The target was peptidyl-prolyl cis-trans isomerase C, an enzyme that speeds the isomerization of peptide bonds preceding proline. The site draws on helices, strands and loops, and combines a largely hydrophobic patch with polar and charged neighbours.

Target sequence: MARASARHILVKTREEAEKLKQRLEKGEDFAVLAKKYSLCPSKKQGGDLGEFGPGQMVKAFDDVVFKKALLTIHGPVKTRFGFHLIQTLYRS

The binder was a nanobody (VHH), with this starting sequence: QVQLVESGGGLVQAGDSLRLSCAASGRTFRISAVAWFRQAPGKEREFVAAITWILEEAYYADSVRGRFTISKDNAKNTVNLRMNSLKSEDTAIYYCAATPRRLSDYIGSENYYDYWGQGTQVTVSS

The two are predicted to dock like this:
């Protein structure tokens, strides 16, 4: 049974997400940007979502976490709540 | 495998606020979403609000949007429903429910939820 750990930042527009992605890729701290800009309650933990299994996220998010490369910043991923930047930390 | 216990119900006056809590135990790491449903006398059980377990995204029935707030307390493993501006129409038994199923657009359907609490009575007098 697969488990993963990930963190994310949720913002309202694709443009905001793309600008934050560039800042992350230049080395700015993910947790700092999450605390400052994320619309998700997980911002209080620097965007950390802890550990979870397949299907506990909507499909677009789930596919990134369980199928895409670890440690890379993925996104923007659109959901009904906005645009996510997602980093999968580990998968087991 | 998941146990749910509601608390916080009672008798209040119209316009008052009330906070319901749903304590989850057991295999909670498999929960995808938790919801509140309610059933008034002589009526079918209806969706009130839901929260996704990991992202804590909230969903509301139109009848409670703007008055009720669902939230999750990760330290206590509880899901709370803060009910403001209560009306006599809010009188019902409130049930907490949880699902281990893959998140879907059916989050407001009672058949989506596998685990149910015993319910807590909320009575709003005029």
């Amino acid at each position: 049974m697969a488990r993963a750990s990930a963190r994310h930042i949720l913002v309202k527009t694709r443009e905001e997400a793309e600008k934050l992605k560039q800042r992350l890729e230049k080395g700015e701290d993910f947790a700092v940007l999450a605390k400052k800009y994320s619309l998700c309650p997980s911002k209080k933990q620097g965007g950390d979502l802890g550990e979870f299994g397949p299907g506990q996220m909507v499909k677009a998010f789930d596919d990134v976490v369980f199928k895409k490369a670890l440690l890379t910043i993925h996104g923007p991923v659109k959901t009904r709540f906005g645009f996510h930047l997602i980093q999968t930390l580990y998968r087991s | 495998q998941v146990q749910l216990v509601e608390s916080g119900g009672g008798l209040v006056q119209a316009g008052d606020s009330l906070r319901l809590s749903c304590a989850a135990s057991g295999r909670t790491f498999r929960i995808s979403a938790v919801a509140w449903f309610r059933q008034a006398p002589g009526k079918e059980r209806e969706f009130v609000a839901a929260i996704t377990w990991i992202l804590e995204e909230a969903y509301y029935a139109d009848s409670v949007r703007g008055r009720f707030t669902i939230s999750k307390d990760n330290a206590k493993n509880t899901v709370n429903l803060r009910m403001n501006s209560l009306k006599s129409e809010d009188t019902a038994i409130y049930y907490c429910a949880a699902t281990p199923r893959r998140l879907s657009d059916y989050i407001g359907s009672e058949n989506y939820y596998d685990y149910w609490g015993q319910g807590t009575q909320v009575t709003v007098s005029s």

Numbering is sequential along each chain and follows no antibody scheme. All structures and outcomes here are model predictions, untested by experiment.

Initially, the binder's CDR2 set Ile54 and Leu55 against a patch including target Leu49, Phe52, Met57 and Phe61, while Glu57 and Tyr59 lay on target Phe81. CDR1 hydrogen-bonded through its backbone to target Gln56, and CDR3 met target Gly55, Gln56, Met57 and Asp62. Every substitution below was in the binder.

## Candidate 1

Glutamate 57 to leucine in CDR2, with tyrosine 106 to aspartate in CDR3, improved the modelled interface. Leu57 kept the contact with target Phe81 and added Leu10 and Cys40, nonpolar neighbours that plausibly suit leucine better than a carboxylate. Position 106 had no lasting contact before or after, though its contribution was not isolated. Among other shifts, binder Asp105 gained a salt bridge to target Arg80, and binder Leu103 lost its backbone bond to target Gly55. Both substitutions were carried forward.

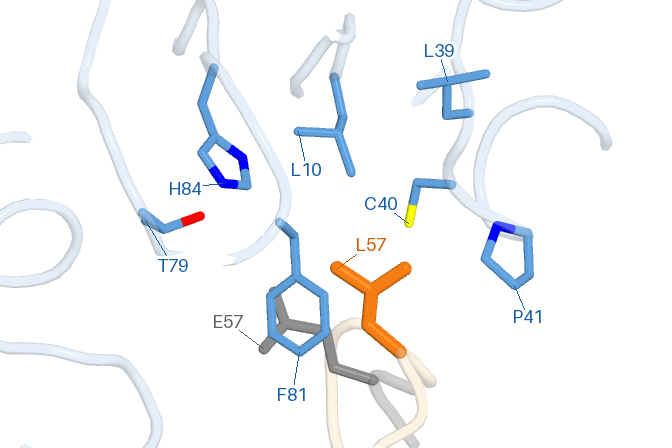
Glutamate 57 to leucine, with the old side chain gray, the new one orange, and target residues including Leu10, Cys40 and Phe81 blue. Throughout, dashed lines are the polar contacts of just the one model drawn; some don't hold up in repeat predictions, and the text doesn't count them.

## Candidate 2

With serine 32 to glutamate in CDR1 and isoleucine 54 to leucine in CDR2, the modelled interface deteriorated sharply. Ser32 had hydrogen-bonded to the backbone of target Gly55, and Ile54 had fitted against target Leu49, Phe52, Gln56 and Met57. The variant could not be placed reliably, so the added charge and altered branching were only possible causes.

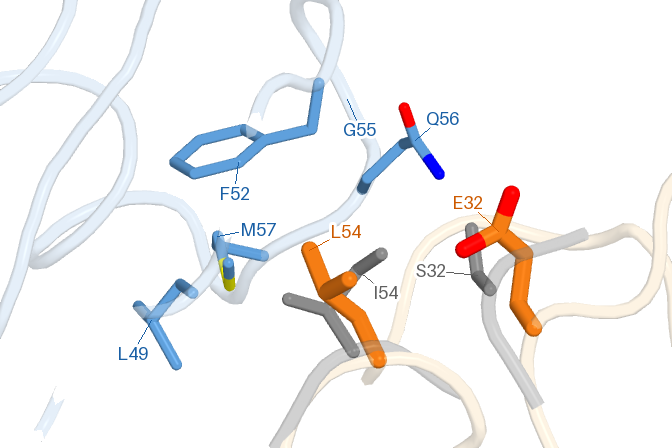
Isoleucine 54 to leucine and serine 32 to glutamate, with target Leu49, Phe52, Gly55, Gln56 and Met57.

## Candidate 3

Isoleucine 31 to valine and serine 32 to asparagine, both in CDR1, left predicted affinity about the same. Asn32 preserved the bond to target Gly55 and leaned on Gln56, but binder positions 29 and 31 lost their backbone bonds to that glutamine. Gains and losses may have cancelled, and neither substitution was kept.

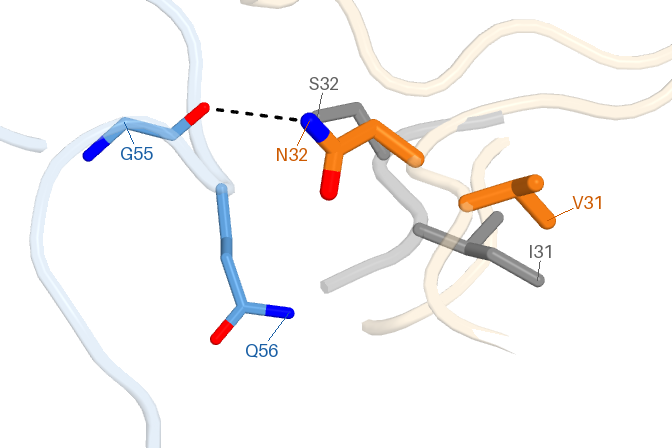
Serine 32 to asparagine and isoleucine 31 to valine, beside target Gly55 and Gln56.

## Candidate 4

Leucine 55 to glutamate in CDR2, paired with aspartate 105 to asparagine in CDR3, was expected to reduce affinity greatly. Leu55 had sat among target His8, Cys40, Leu49, Met57 and Phe61, and Asp105 had paired with target Arg80. No dependable pose emerged, but burying a charge in that pocket while giving up a salt bridge would probably be costly.

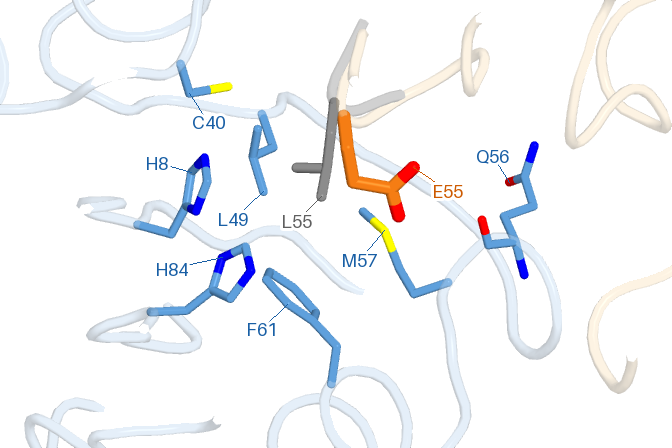
Leucine 55 to glutamate, with the variant laid onto the earlier pose, among target His8, Leu49, Met57 and Phe61.

## Candidate 5

The modelled interface deteriorated after phenylalanine 29 to serine in CDR1 and aspartate 105 to serine in CDR3. Ser29 retained the backbone bond to target Gln56, whereas Ser105 had no stable partner. Losing the salt bridge to target Arg80 was therefore the likelier cause.

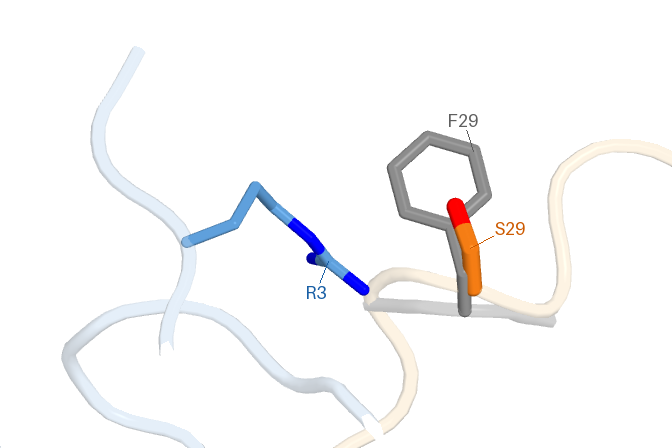
Phenylalanine 29 to serine, with target Arg3.

## Candidate 6

Isoleucine 54 to histidine in CDR2 and arginine 102 to aspartate in CDR3 were expected to reduce affinity severely. The model found no convincing placement. Histidine may have been too polar for the patch around target Leu49 and Phe52. Arg102 had formed a salt bridge with target Asp62, which an aspartate would be more likely to repel.

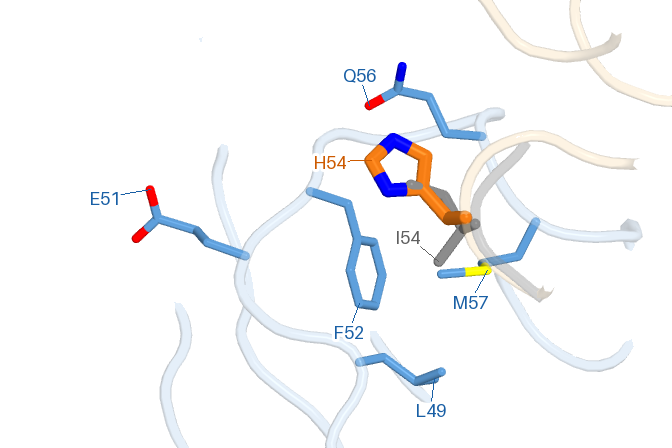
Isoleucine 54 to histidine, near target Leu49, Glu51, Phe52, Gln56 and Met57.

## Candidate 7

Tyrosine 59 to valine in CDR2 and asparagine 111 to serine in CDR3 improved the modelled interface greatly. Val59 lay against target Arg80 and Phe81 just as tyrosine had, and position 111 had no persistent contact in either form. Binder Ser32 also settled against target Gln56. A compact side chain may fit better at 59, but the contacts did not explain so large a gain. This became the best design so far.

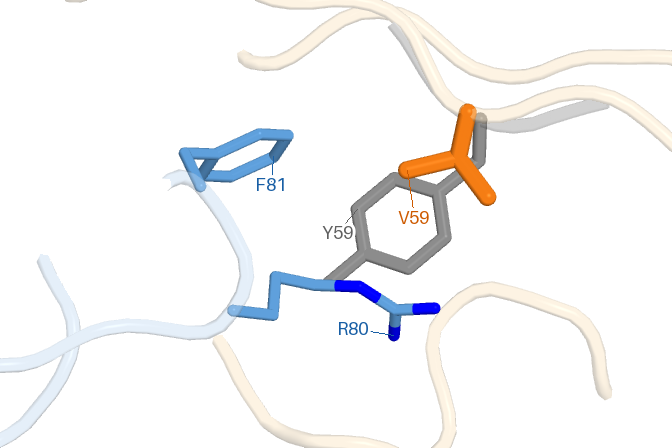
Tyrosine 59 to valine, beside target Arg80 and Phe81.

## Candidate 8

After phenylalanine 29 to tyrosine and leucine 55 to asparagine, the modelled interface deteriorated markedly. Tyr29 kept the backbone bond to target Gln56. Asn55 still touched target Met57 but lost His8 and Leu49, suggesting that a small polar amide filled this pocket poorly.

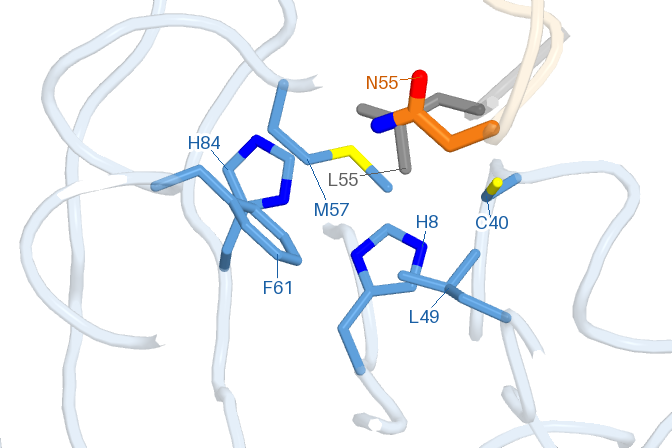
Leucine 55 to asparagine, among target His8, Cys40, Leu49, Met57, Phe61 and His84.

## Candidate 9

Isoleucine 54 to arginine and leucine 55 to isoleucine were together expected to reduce affinity drastically. The original CDR2 pair had covered target His8, Leu49, Phe52, Gln56 and Met57. A long charged side chain and a shifted branch point may have disrupted that fit, although the new pose was too uncertain to interpret.

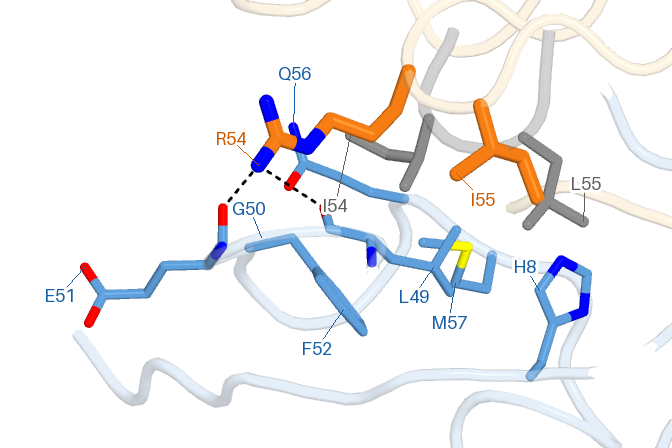
Leucine 55 to isoleucine and isoleucine 54 to arginine, with target His8, Leu49, Phe52 and Met57.

## Candidate 10

Serine 32 to asparagine, this time with serine 104 to alanine in CDR3, made the modelled interface deteriorate. Asn32 added a hydrogen bond to the backbone of target Gly55, while position 104 only grazed the target either way. As in candidate 3, binder positions 29 and 31 lost their bonds to target Gln56, hinting that asparagine displaced CDR1. That earlier candidate was neutral, however, so this was at most a partial explanation.

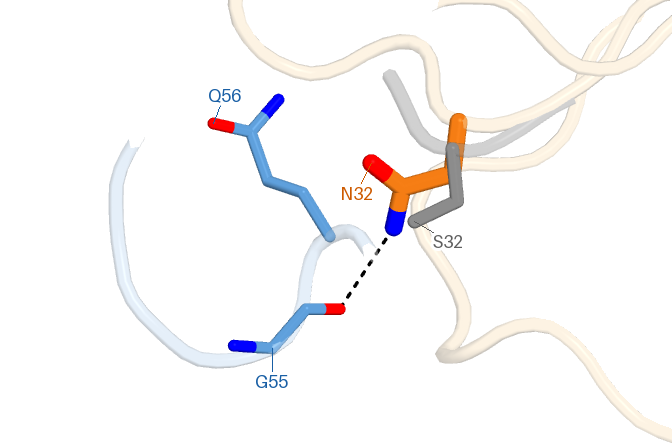
Serine 32 to asparagine, next to target Gly55 and Gln56.

## Candidate 11

Isoleucine 54 to valine with aspartate 105 to isoleucine was expected to reduce affinity substantially. Val54 still met target Phe52, Gln56 and Met57. Position 105 only brushed target Arg80, both here and in the best design so far. The unchanged partners left the drop unexplained, though the smaller valine may have packed more loosely.

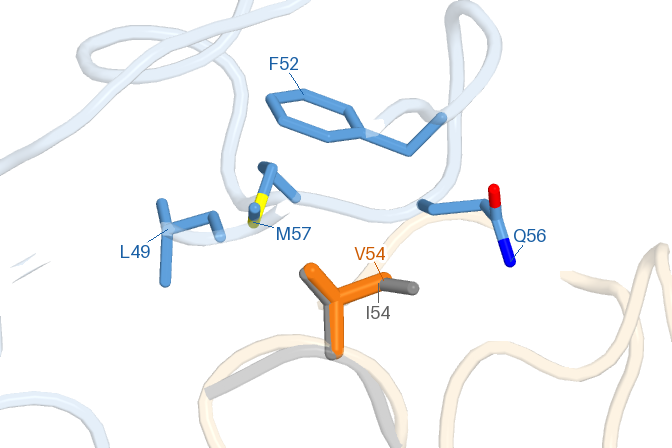
Isoleucine 54 to valine, with target Leu49, Phe52, Gln56 and Met57.

## Candidate 12

Following phenylalanine 29 to leucine and arginine 30 to lysine, the modelled interface was essentially unchanged. Leu29 kept the bond to target Gln56, which uses the binder's backbone, and Lys30 skimmed target Met1 and Gln56 as arginine had. These CDR1 substitutions were not retained.

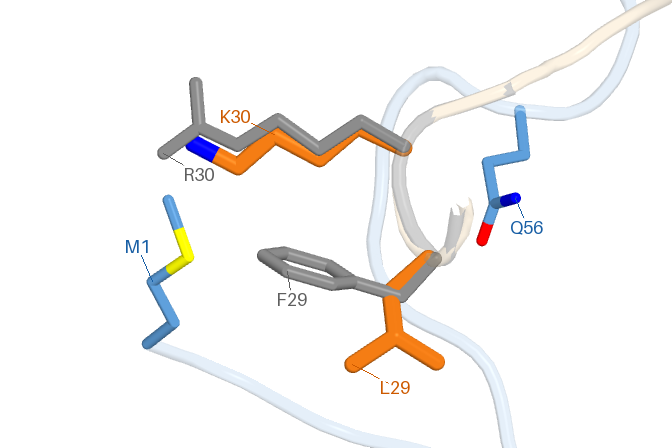
Arginine 30 to lysine and phenylalanine 29 to leucine, near target Met1 and Gln56.

## Candidate 13

Leucine 55 to methionine and arginine 102 to glutamine were expected to enhance affinity. Met55 kept target His8, Leu49 and Met57 and also reached Cys40, Phe61 and His84, perhaps because its longer, flexible side chain followed the pocket better. Gln102 replaced the salt bridge to target Asp62 with a hydrogen bond, left Lys59 and bonded to the backbone of Met57. Binder Ile54 regained target Leu49, and binder Leu103 recovered its backbone bond to target Gly55. Either substitution could have contributed, and both were carried forward.

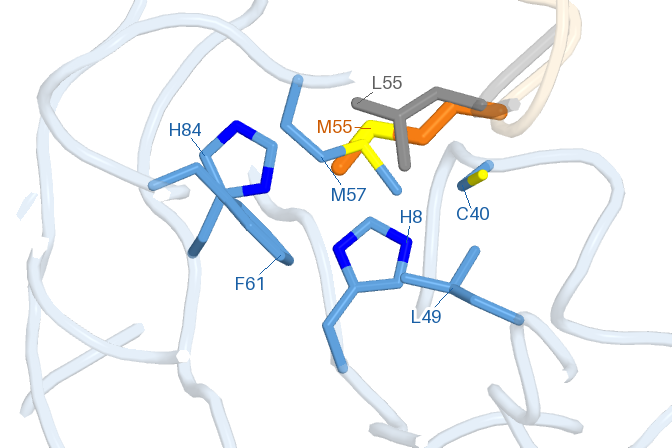
Leucine 55 to methionine, among target His8, Cys40, Leu49, Met57, Phe61 and His84.

## Candidate 14

With threonine 99 to aspartate and leucine 103 to alanine, both in CDR3, the modelled interface deteriorated. Position 99 had no regular partner either way. Ala103 held the backbone bond to target Gly55 and still touched Met57 and Val58, but no longer Gln56. The hydrogen bond to target Asp62 and salt bridge to Arg80 also disappeared, suggesting that CDR3 had shifted.

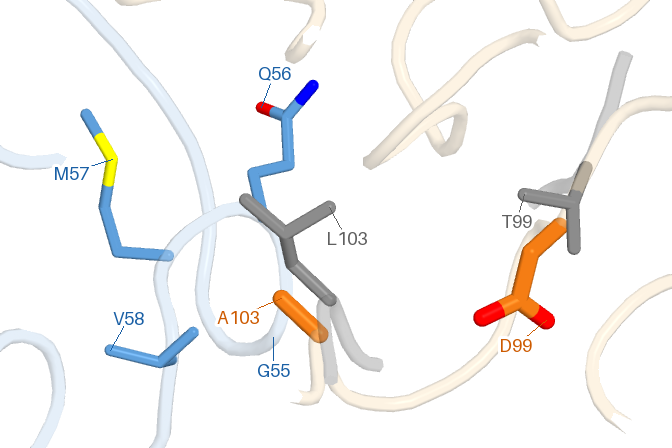
Leucine 103 to alanine and threonine 99 to aspartate, with target Gly55 through Val58.

## Candidate 15

Serine 32 to alanine plus leucine 103 to alanine was expected to reduce affinity. Ala32 stayed against target Gln56, but Ala103 retained only target Val58, and the salt bridge to target Arg80 was lost. Leucine's bulk may have helped seat CDR3 on this loop.

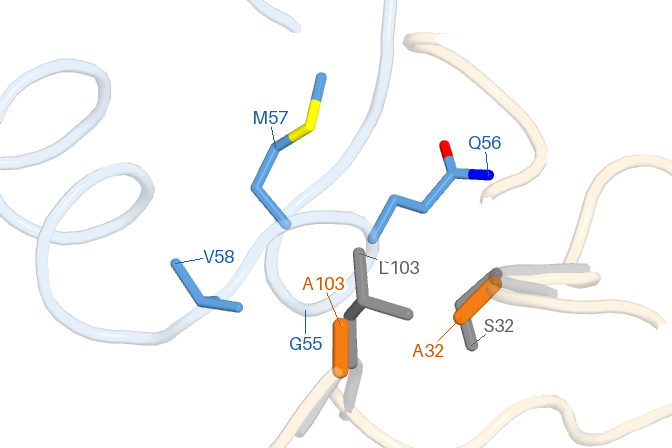
Leucine 103 to alanine and serine 32 to alanine, beside target Gly55 through Val58.

## Candidate 16

When leucine 103 to alanine came with tyrosine 112 to aspartate in CDR3, the modelled interface again deteriorated. Position 112 made no sustained contact, while Ala103 lost target Gln56. The bond to target Asp62 went too, and hydrogen bonds replaced the salt bridge to Arg80. Similar results with different partners implicated Ala103, although it was never tested alone.

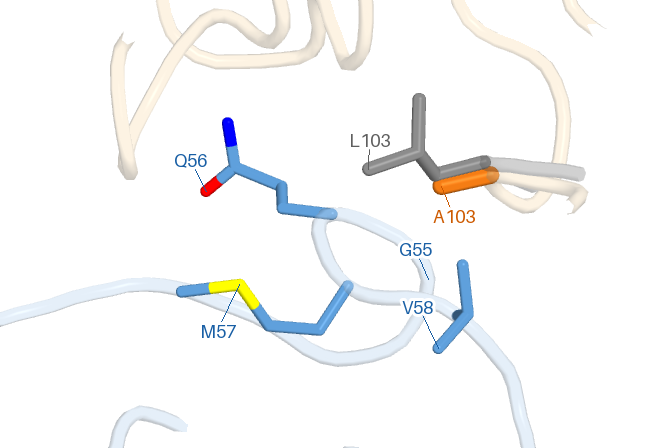
Leucine 103 to alanine, with target Gly55, Gln56, Met57 and Val58.

## Candidate 17

Threonine 52 to tryptophan in CDR2 and aspartate 105 to leucine were expected to reduce affinity sharply. Thr52 had touched target Phe81, and tryptophan spread onto Val58, Thr79 and Arg80 as well. Leu105 could not keep the salt bridge to that arginine. Crowding by the large ring, the missing charge or both may have outweighed the extra contact.

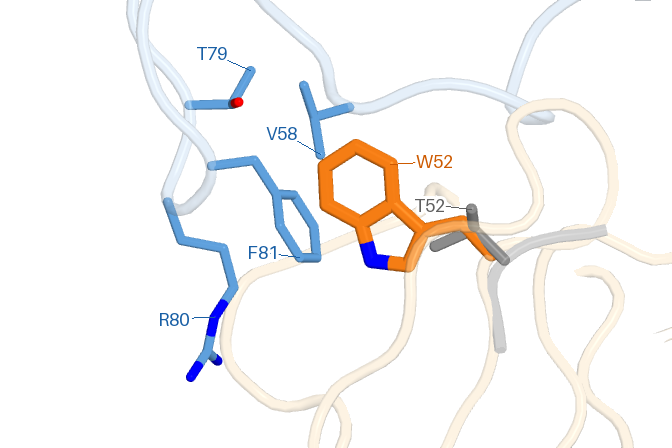
Threonine 52 to tryptophan, near target Val58, Thr79, Arg80 and Phe81.

## Candidate 18

Serine 32 to glycine and aspartate 105 to glycine caused the modelled interface to deteriorate severely. Gly32 lost target Gln56, and Gly105 offered target Arg80 a backbone hydrogen bond in place of the salt bridge. CDR3 also lost its bonds to target Gly55 and Asp62, consistent with glycine loosening the loops.

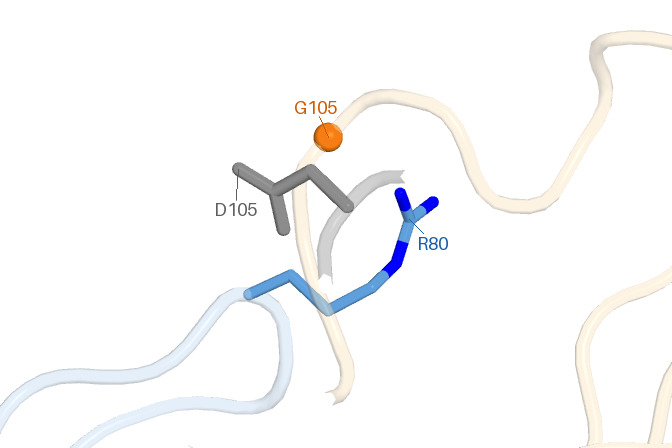
Aspartate 105 to glycine, beside target Arg80.

## Candidate 19

Phenylalanine 29 to tyrosine with leucine 103 to glycine was expected to reduce affinity greatly. Tyr29 preserved its backbone bond, but Gly103 lost its hold on target Gly55 through Val58. Binder Ile31 also lost its bond to target Gln56, and the salt bridge to target Arg80 broke. Removing the side chain at 103 probably cost both packing and loop rigidity.

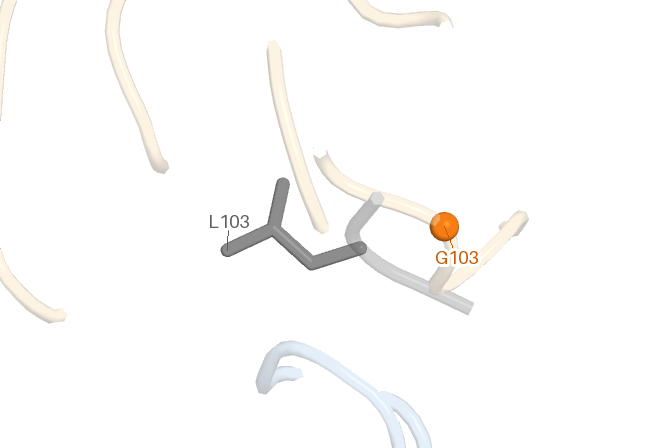
Leucine 103 to glycine, with the old binder laid onto the new pose.

## The final design and what the target favors

Candidate 13 was the best overall, with a confidently modelled interface that was greatly improved over the start. It carried leucine 55 to methionine, glutamate 57 to leucine, tyrosine 59 to valine, arginine 102 to glutamine, tyrosine 106 to aspartate and asparagine 111 to serine.

Final sequence: QVQLVESGGGLVQAGDSLRLSCAASGRTFRISAVAWFRQAPGKEREFVAAITWIMELAVYADSVRGRFTISKDNAKNTVNLRMNSLKSEDTAIYYCAATPRQLSDDIGSESYYDYWGQGTQVTVSS

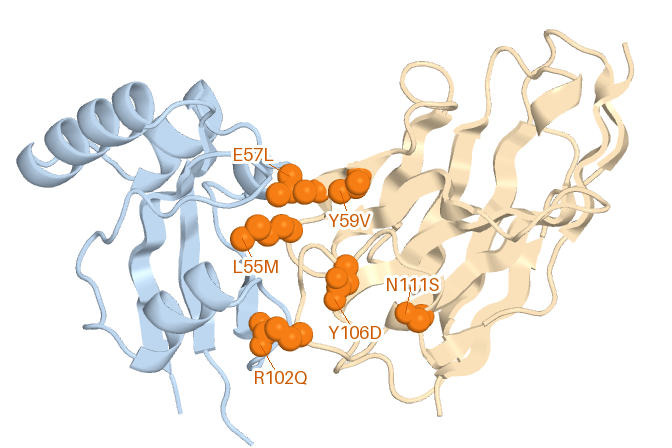
The whole final complex, with the target pale blue, the binder pale orange and side chains that differ from the start as orange spheres.

Because substitutions came in pairs, preferences at single positions remain inferences. The predictions favored a hydrophobic, closely fitted CDR2: Ile54 against target Leu49, Phe52 and Met57, and Met55 in the pocket extending to target Cys40, Phe61 and His84. Around target Phe81, they favored modest, uncharged side chains in binder Thr52, Leu57 and Val59.

In CDR3, they favored Leu103 along target Gly55 through Val58, a hydrogen-bond donor such as Gln102 facing target Asp62, and a negative charge at 105 for target Arg80. CDR1 held target Gln56 through the backbone at 29 and 31, where conservative substitutions were tolerated, and no candidate that replaced Ser32 did better.

The predictions argued against polar or charged residues at binder positions 54 and 55, and even candidates with leucine or valine at 54 fared badly. They also disfavored shrinking Leu103, removing the charge of Asp105, putting a bulky ring at 52 and introducing glycine at contacting loop positions.